# A nanobody against Cas8c, mutation by mutation

The surface we are looking at is mostly helical, with aromatic and aliphatic side chains set among polar and charged ones. It belongs to the subtype I-C CRISPR-associated protein Cas8c/Csd1 from Lachnospiraceae, possibly a single domain of it. All structures and binding effects here come from modelling, and none is an experimental result.

Target: MSLNEESRNRDYLYGRLLAMADRIEYRTFDRDEDGKRVTNAKRYMNAFAQHPYQTWKVLEERIQPYLQKLDIKERNSYNKTLDEIYELFDEKEFTNNDRLEGLYLLGYHSQSYELKYRPKKAEEEKE

Starting nanobody: QVQLQESGGGLVQAGGSLRLSCAASGNSISDDIMGWYRQAPGKEREFVAAIDSAGNTAYADSVKGRFTISRDNAKNTVYLQMNSLKPEDTAVYYCASNYSDYWGQGTQVTVSS

Structure prediction before any mutation:
């Protein structure tokens, strides 16, 4: 279940990016909007799986206003995570627009879980 | 808000099979990525399987070849077919949706030796 923060697999990394785009937008929803709005990540997820490089360019642009709505501490945390993901991509693989295979789902769920439920054991062990 | 209800758990002998169901209500799950997780007593919750809206799937290494995730969008339901069950598969199994920050209530699977 743990997020593999060292994986350099293209599909896994794109899955992590999709989770980041989803969470960033979702975090700006008012409580009464929960379950009523669909994020851009969900709206474009089929296109993302088929054409990840092209679709990510659209999603990356569309999440910027939502990032700016977040408080500075949360925004900086998401930007740091995005930078870490980008650093793991090989440039040739980042621009590889071929359809994603199942590993992107593992990256998506692992990153989403980390963002929502962050393992308490890991935090306590680092103290 | 999506409501998720897991069912189909129970007691089964090693080598047996079970099919779990996750019925969703409140919203359609047809455009969502759906997943199954499990948690054994005293252990962290772990990923089991996921399926996207196009039918692409992923599995934890410990269940590959034995478990199959599927969806029936007309019934707004996700399934987990579990074959060749082992005692190590004993856990509470949870369905998850990206429309909610909450888990379902879970269904207990117990595999006896």
């Amino acid at each position: 279940m743990s997020l593999n923060e060292e994986s350099r697999n293209r599909d896994y990394l794109y899955g992590r990016l999709l989770a980041m785009a989803d969470r960033i937008e979702y975090r700006t929803f008012d409580r009464d909007e929960d379950g009523k709005r669909v994020t851009n990540a969900k709206r474009y997820m089929n296109a993302f799986a088929q054409h990840p490089y092209q679709t990510w360019k659209v999603l990356e642009e569309r999440i910027q206003p939502y990032l700016q709505k977040l408080d500075i501490k949360e925004r900086n945390s998401y930007n740091k995570t995005l930078d870490e993901i980008y650093e793991l991509f090989d440039e040739k693989e980042f621009t590889n627009n071929d359809r994603l295979e199942g590993l992107y789902l593992l990256g998506y769920h692992s990153q989403s879980y980390e963002l929502k439920y962050r393992p308490k054991k890991a935090e306590e062990e680092k103290e | 808000q999506v409501q998720l209800q897991e069912s189909g758990g129970g007691l089964v002998q090693a080598g047996g099979s079970l099919r779990l169901s996750c019925a969703a209500s409140g919203n359609s799950i047809s455009d969502d990525i759906m997943g199954w997780y499990r948690q054994a007593p005293g252990k962290e919750r772990e990923f089991v399987a996921a399926i996207d809206s196009a039918g692409n799937t992923a599995y934890a290494d410990s269940v590959k070849g034995r478990f199959t995730i599927s969806r029936d969008n007309a019934k707004n339901t996700v399934y987990l077919q579990m074959n060749s069950l082992k005692p190590e598969d004993t856990a509470v199994y949870y369905c998850a949706s990206n429309y909610s920050d909450y888990w379902g209530q879970g269904t207990q699977v117990t595999v006896s030796s």

Numbering runs sequentially along each chain, without an antibody scheme. The binder's CDRs and framework gather around the target helix bearing Y104, L105, Y108 and H109. Each candidate is compared with the parent sequence, our best design so far.

## D52→G

In the binder's CDR2, D52 hydrogen-bonds to target Y104 and rests against Y104 and L105. With glycine, the candidate is predicted to bind far more weakly. No reliable pose emerges, plausibly because both the bond and the packing need a side chain.

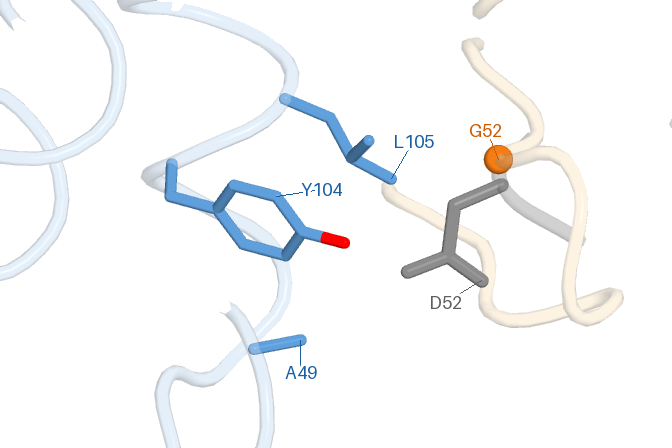
D52→G near target Y104 and L105, with the old side chain gray, the new orange and target residues blue. Dashes in these pictures mark polar contacts in a single prediction; only those that persist from model to model count as bonds in the text.

## A50→I and S53→Y

Also in CDR2, A50 lies against target H109, while S53 hydrogen-bonds to target N46. The predicted effect is strongly negative. The binder's placement becomes uncertain, and either bulky replacement could be crowding the interface.

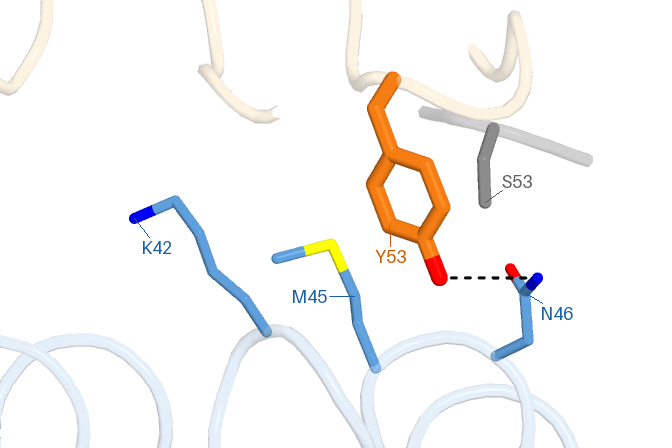
S53→Y beside target K42, M45 and N46.

## A50→Y, I51→G and D52→F

These neighbors meet the central target helix: A50 at H109, I51 faintly at L105, and D52 at Y104 and L105. The candidate underperforms badly in silico, with no dependable pose. The rings may not fit and glycine may loosen the strand, but we cannot separate those effects.

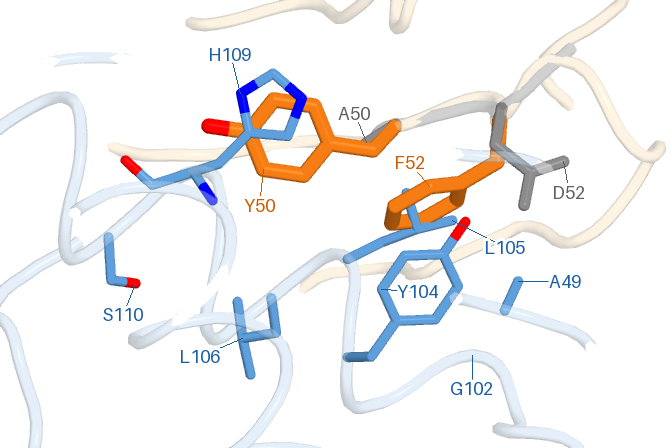
D52→F and A50→Y, laid onto the parent's pose, near target Y104, L105 and H109.

## A50→Q and A58→G

A50 touches target H109, and A58, further along CDR2, covers target G102 and L105. This pair is predicted to impair binding, and the pose is unresolved. Glutamine may be too long, or the lost methyl group may matter.

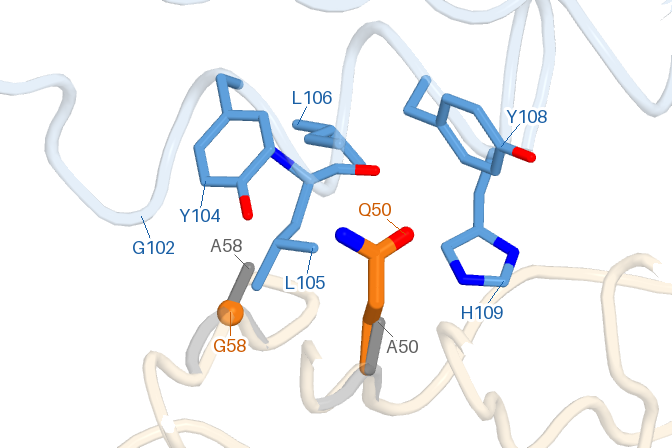
A50→Q and A58→G, overlaid on the parent's pose, with target G102, L105 and H109.

## M34→N and A54→N

M34 in CDR1 only grazes target H109, as A54 in CDR2 does target N46. Predicted binding is essentially unchanged, so the parent sequence stays. N34 remains marginal, N54 settles against N46, and binder R45 gains a backbone hydrogen bond with target M1, all without evident net benefit.

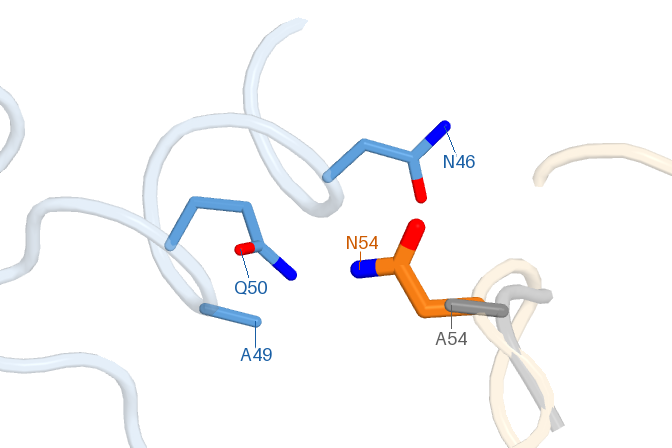
A54→N next to target N46, A49 and Q50.

## S100→D

S100 in CDR3 brushes target K116. The predicted effect is neutral, and the mutation is not kept. Aspartate finds no steady partner, suggesting a peripheral position. Binder Y99 loses its contact with target K42, and binder D101 its salt bridge to target R23.

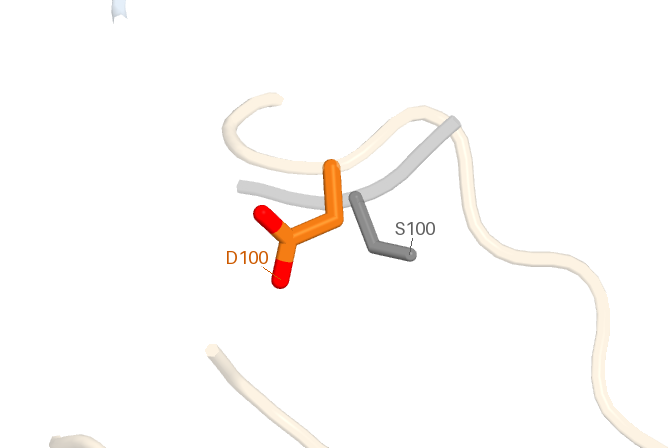
S100→D, with the old binder laid onto the new pose and no target residue close enough to draw.

## D52→I

Isoleucine replaces the aspartate that bonds to target Y104 and leans on L105. It is predicted to impair binding severely. No trustworthy pose results; a branched hydrocarbon could offer packing, but cannot accept a hydrogen bond.

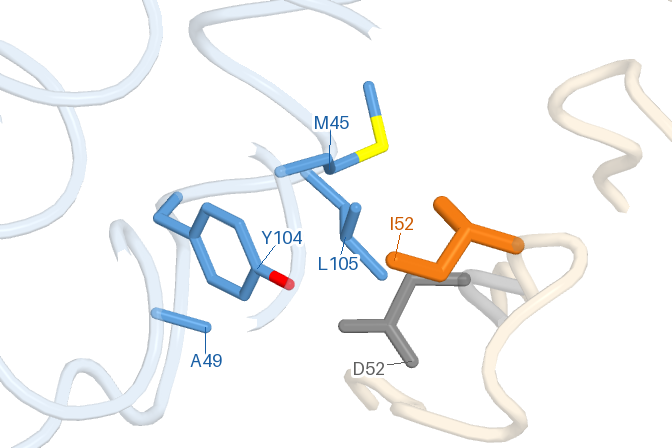
D52→I among target M45, A49, Y104 and L105.

## A50→E

Here the methyl group against target H109 becomes a long acidic side chain. In silico, the candidate underperforms by a wide margin. The model cannot place it with confidence, perhaps because this snug site has no room for a large, charged group.

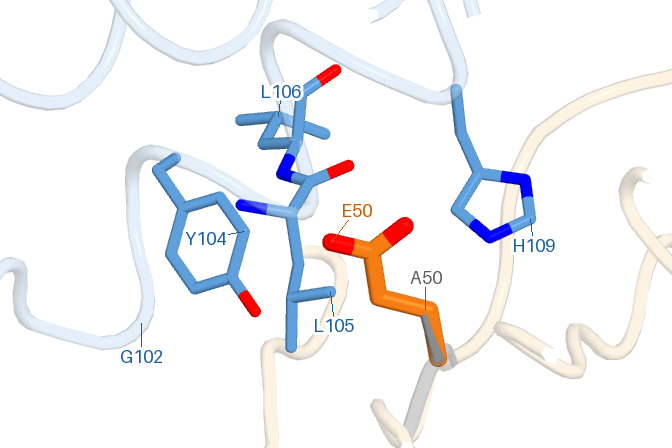
A50→E, superposed on the parent's pose, near target L105, L106 and H109.

## D52→Q

Glutamine lengthens and neutralizes the side chain facing target Y104 and L105. Much weaker binding is predicted, without a settled pose. Since glutamine can hydrogen-bond, polarity alone seems insufficient; aspartate's length or charge probably matters.

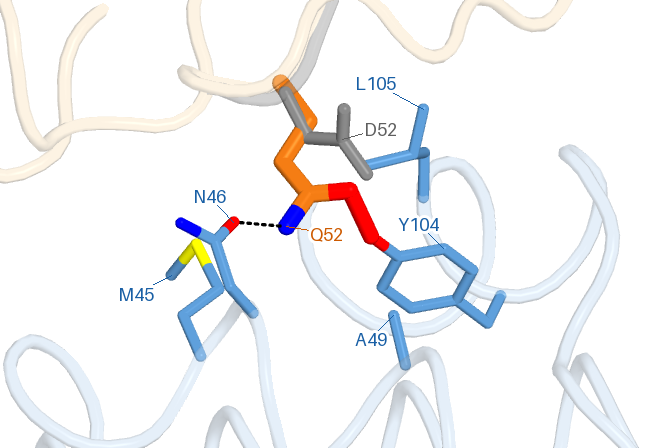
D52→Q with target N46, Y104 and L105.

## N27→D, I33→V and S97→T

In CDR1, N27 bonds to the backbone of target G35, and I33 nestles among target M45, L105, Y108 and H109. S97 in CDR3 has no lasting partner. Together, the mutations have a negative predicted effect.

Neither D27 nor T97 holds a contact, and V33 reaches only M45 and L105. Binder A50 also loses H109, A58 loses L105, and D101 loses R23. Thinner packing may contribute, though no mutation is isolated.

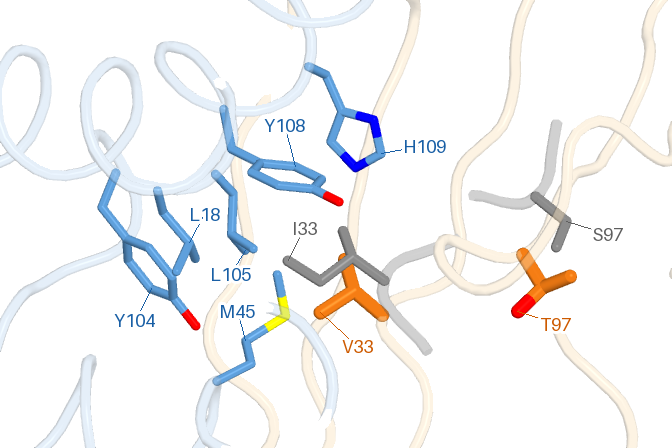
I33→V and S97→T, with target M45, L105, Y108 and H109.

## I33→D

This time the isoleucine against target M45, L105, Y108 and H109 changes alone. The candidate is predicted to bind much more weakly and has no convincing pose. A short carboxylate probably suits this largely nonpolar patch poorly.

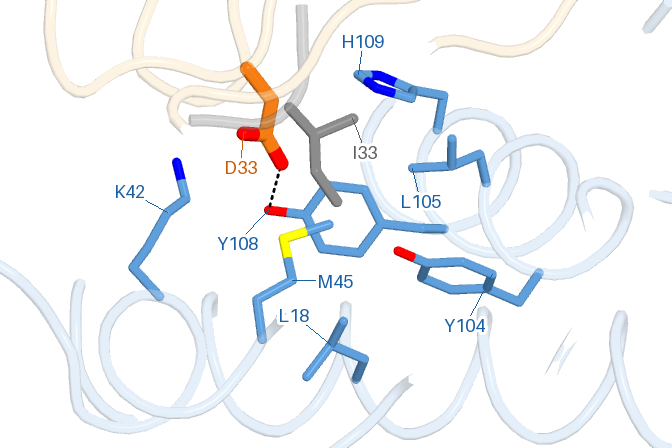
I33→D amid target M45, L105, Y108 and H109.

## A50→G, D52→N and N98→R

A50 contacts target H109, and D52 target Y104 and L105. N98 in CDR3 bonds to and packs against target Y108, while its backbone bonds to target K42. The predicted effect is sharply negative, leaving the pose in doubt. With several contact sites altered, no single cause stands out.

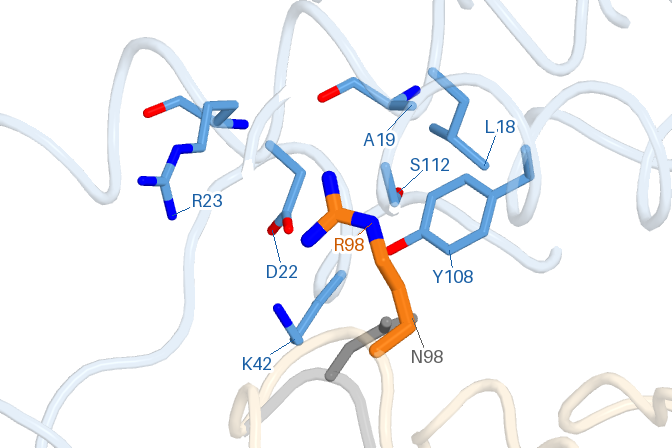
N98→R, placed on the parent's pose, near target R23, K42 and Y108.

## D101→S

D101 in CDR3 forms salt bridges with target R23 and K116, and both bonds to and rests on target Y26. Serine underperforms heavily in silico. No firm pose is found, possibly because this arrangement relies on the acid's hold on that basic edge.

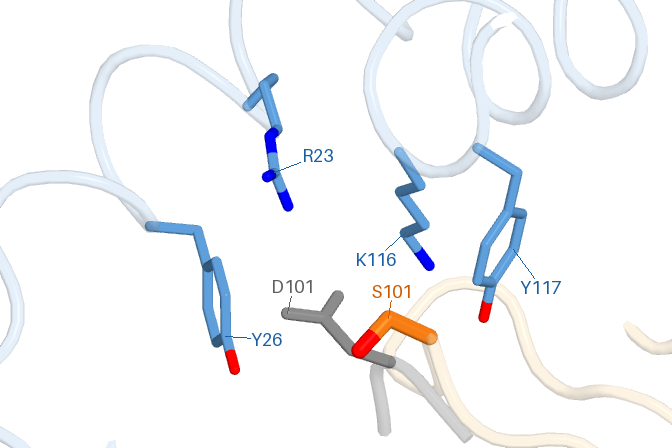
D101→S, laid onto the parent's pose, facing target R23, Y26 and K116.

## N27→G, I33→E and A54→T

N27 bonds to the target G35 backbone, I33 fills the patch around target M45 and L105, and A54 skims target N46. The candidate outperforms the parent sequence in silico and takes its place.

The pose shifts. G27 has no steady contact, and T54 just reaches target Q50 and R99. E33 keeps M45 and L105 and hydrogen-bonds to H109; its extra length may allow what aspartate could not. Binder D31 gains a backbone bond to target N46, and binder N56 engages target L100 and E101. Binder F47 loses L106, and D101 loses its salt bridges, so these appear dispensable here. No single mutation can take the credit.

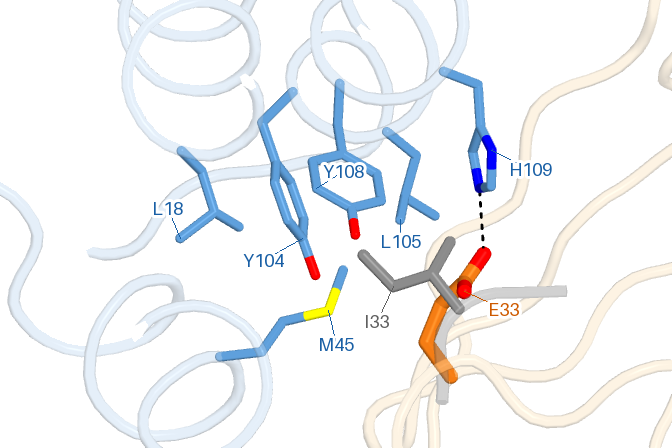
I33→E with target M45, L105 and H109.

## E33→I and A50→S

E33 bonds to target H109 and rests on M45 and L105, while A50 now barely meets L105 and H109. The pair is predicted to improve binding, giving us a new parent sequence.

In another shifted pose, I33 regains its packing on Y108 and H109. S50 lies against L105 and H109 and hydrogen-bonds to the histidine, while binder D32 forms a salt bridge with target K42. Serine may take over glutamate's polar role, leaving isoleucine to pack.

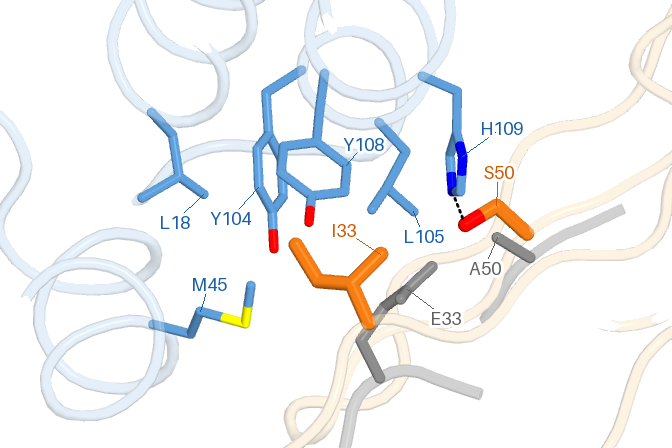
E33→I and A50→S around target M45, L105, Y108 and H109.

## D52→T, N56→H and Y102→F

D52 bonds to target Y104. N56 in CDR2 bonds to the target L100 backbone and covers E101, G102 and Y104, while Y102 in CDR3 grazes target D34. Predicted binding is far weaker.

The binder moves: T52 packs on M45 and L105 without the Y104 bond, H56 makes only glancing contacts, and F102 none that last. Binder S53 also loses its bond to N46. The disrupted CDR2 hydrogen bonds are a likely cause.

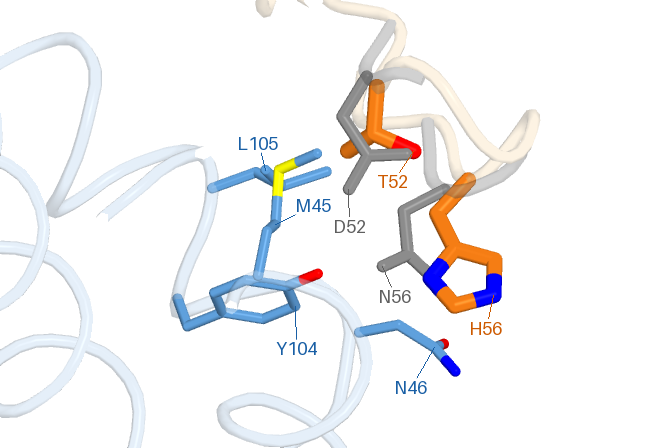
N56→H and D52→T, with the old binder laid onto the new pose, near target N46, Y104 and L105.

## T54→L

T54 now sits against target N46. With leucine, the candidate is predicted to bind more tightly and becomes the parent sequence.

L54 packs on target A49 and Q50, plausibly because a longer nonpolar side chain can cover this part of the helix. The backbones of binder D31 and N98 bond to target N46 and K42 respectively, although the D32 salt bridge disappears.

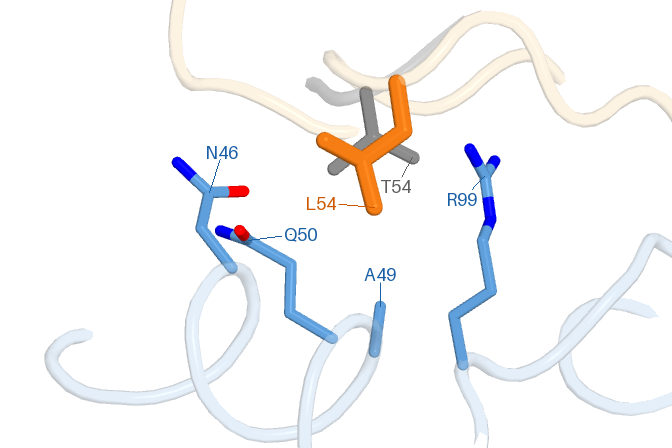
T54→L beside target N46, A49 and Q50.

## S50→A

This mutation removes the hydroxyl from the serine that bonds to and rests on target H109. Its predicted effect is strongly negative. The pose shifts, A50 packs on L105 instead, and the D31 and N98 backbone bonds are lost. As a lone change, it suggests that the bond to H109 helps position the binder.

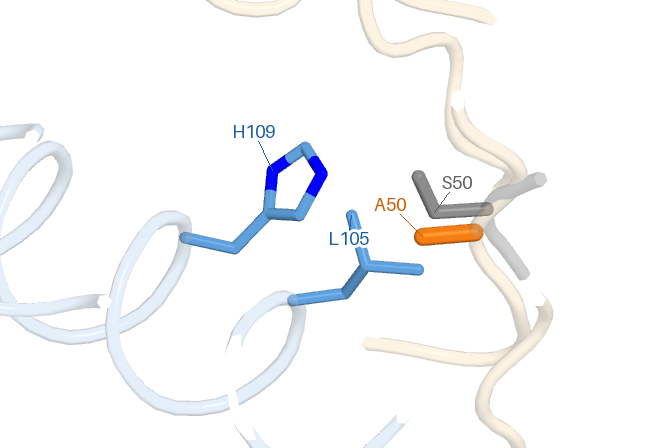
S50→A near target L105 and H109.

## What this target wants

The best design is the T54→L candidate: QVQLQESGGGLVQAGGSLRLSCAASGGSISDDIMGWYRQAPGKEREFVASIDSLGNTAYADSVKGRFTISRDNAKNTVYLQMNSLKPEDTAVYYCASNYSDYWGQGTQVTVSS

It differs from the start by N27→G, A50→S and A54→L. It is predicted to bind far more tightly, with a confidently modelled interface.

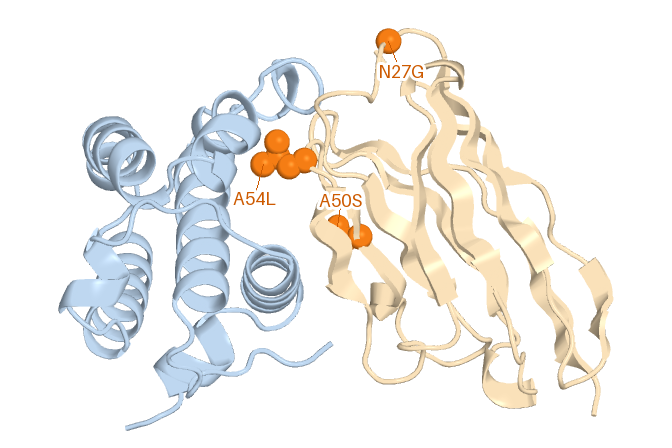
The whole final complex, target pale blue and binder pale orange, with side chains that differ from the start as orange spheres.

The predictions favor a small hydrogen-bonding serine at binder position 50, facing target H109, and aspartate at 52, facing target Y104. They favor leucine at 54 over target A49 and Q50, and a side chain at 33 long enough to cover target M45 and L105, with isoleucine in the best design.

Around these, binder Y37 and F47 meet target H109, S53 bonds to N46, N56 engages the R99–E101 loop, and A58 covers L105 and L106. In CDR3, N98 holds target Y108 and Y99 lies over V38, K42 and M45, while framework E44 pairs with target R118. Several of these were never varied alone, so their needs are less certain.

The predictions argue against replacing D52, putting a large side chain at 50 or removing its hydroxyl, and placing aspartate at 33. Changing D101 also calls for caution, although its salt bridges matter only in the starting pose as far as we can tell.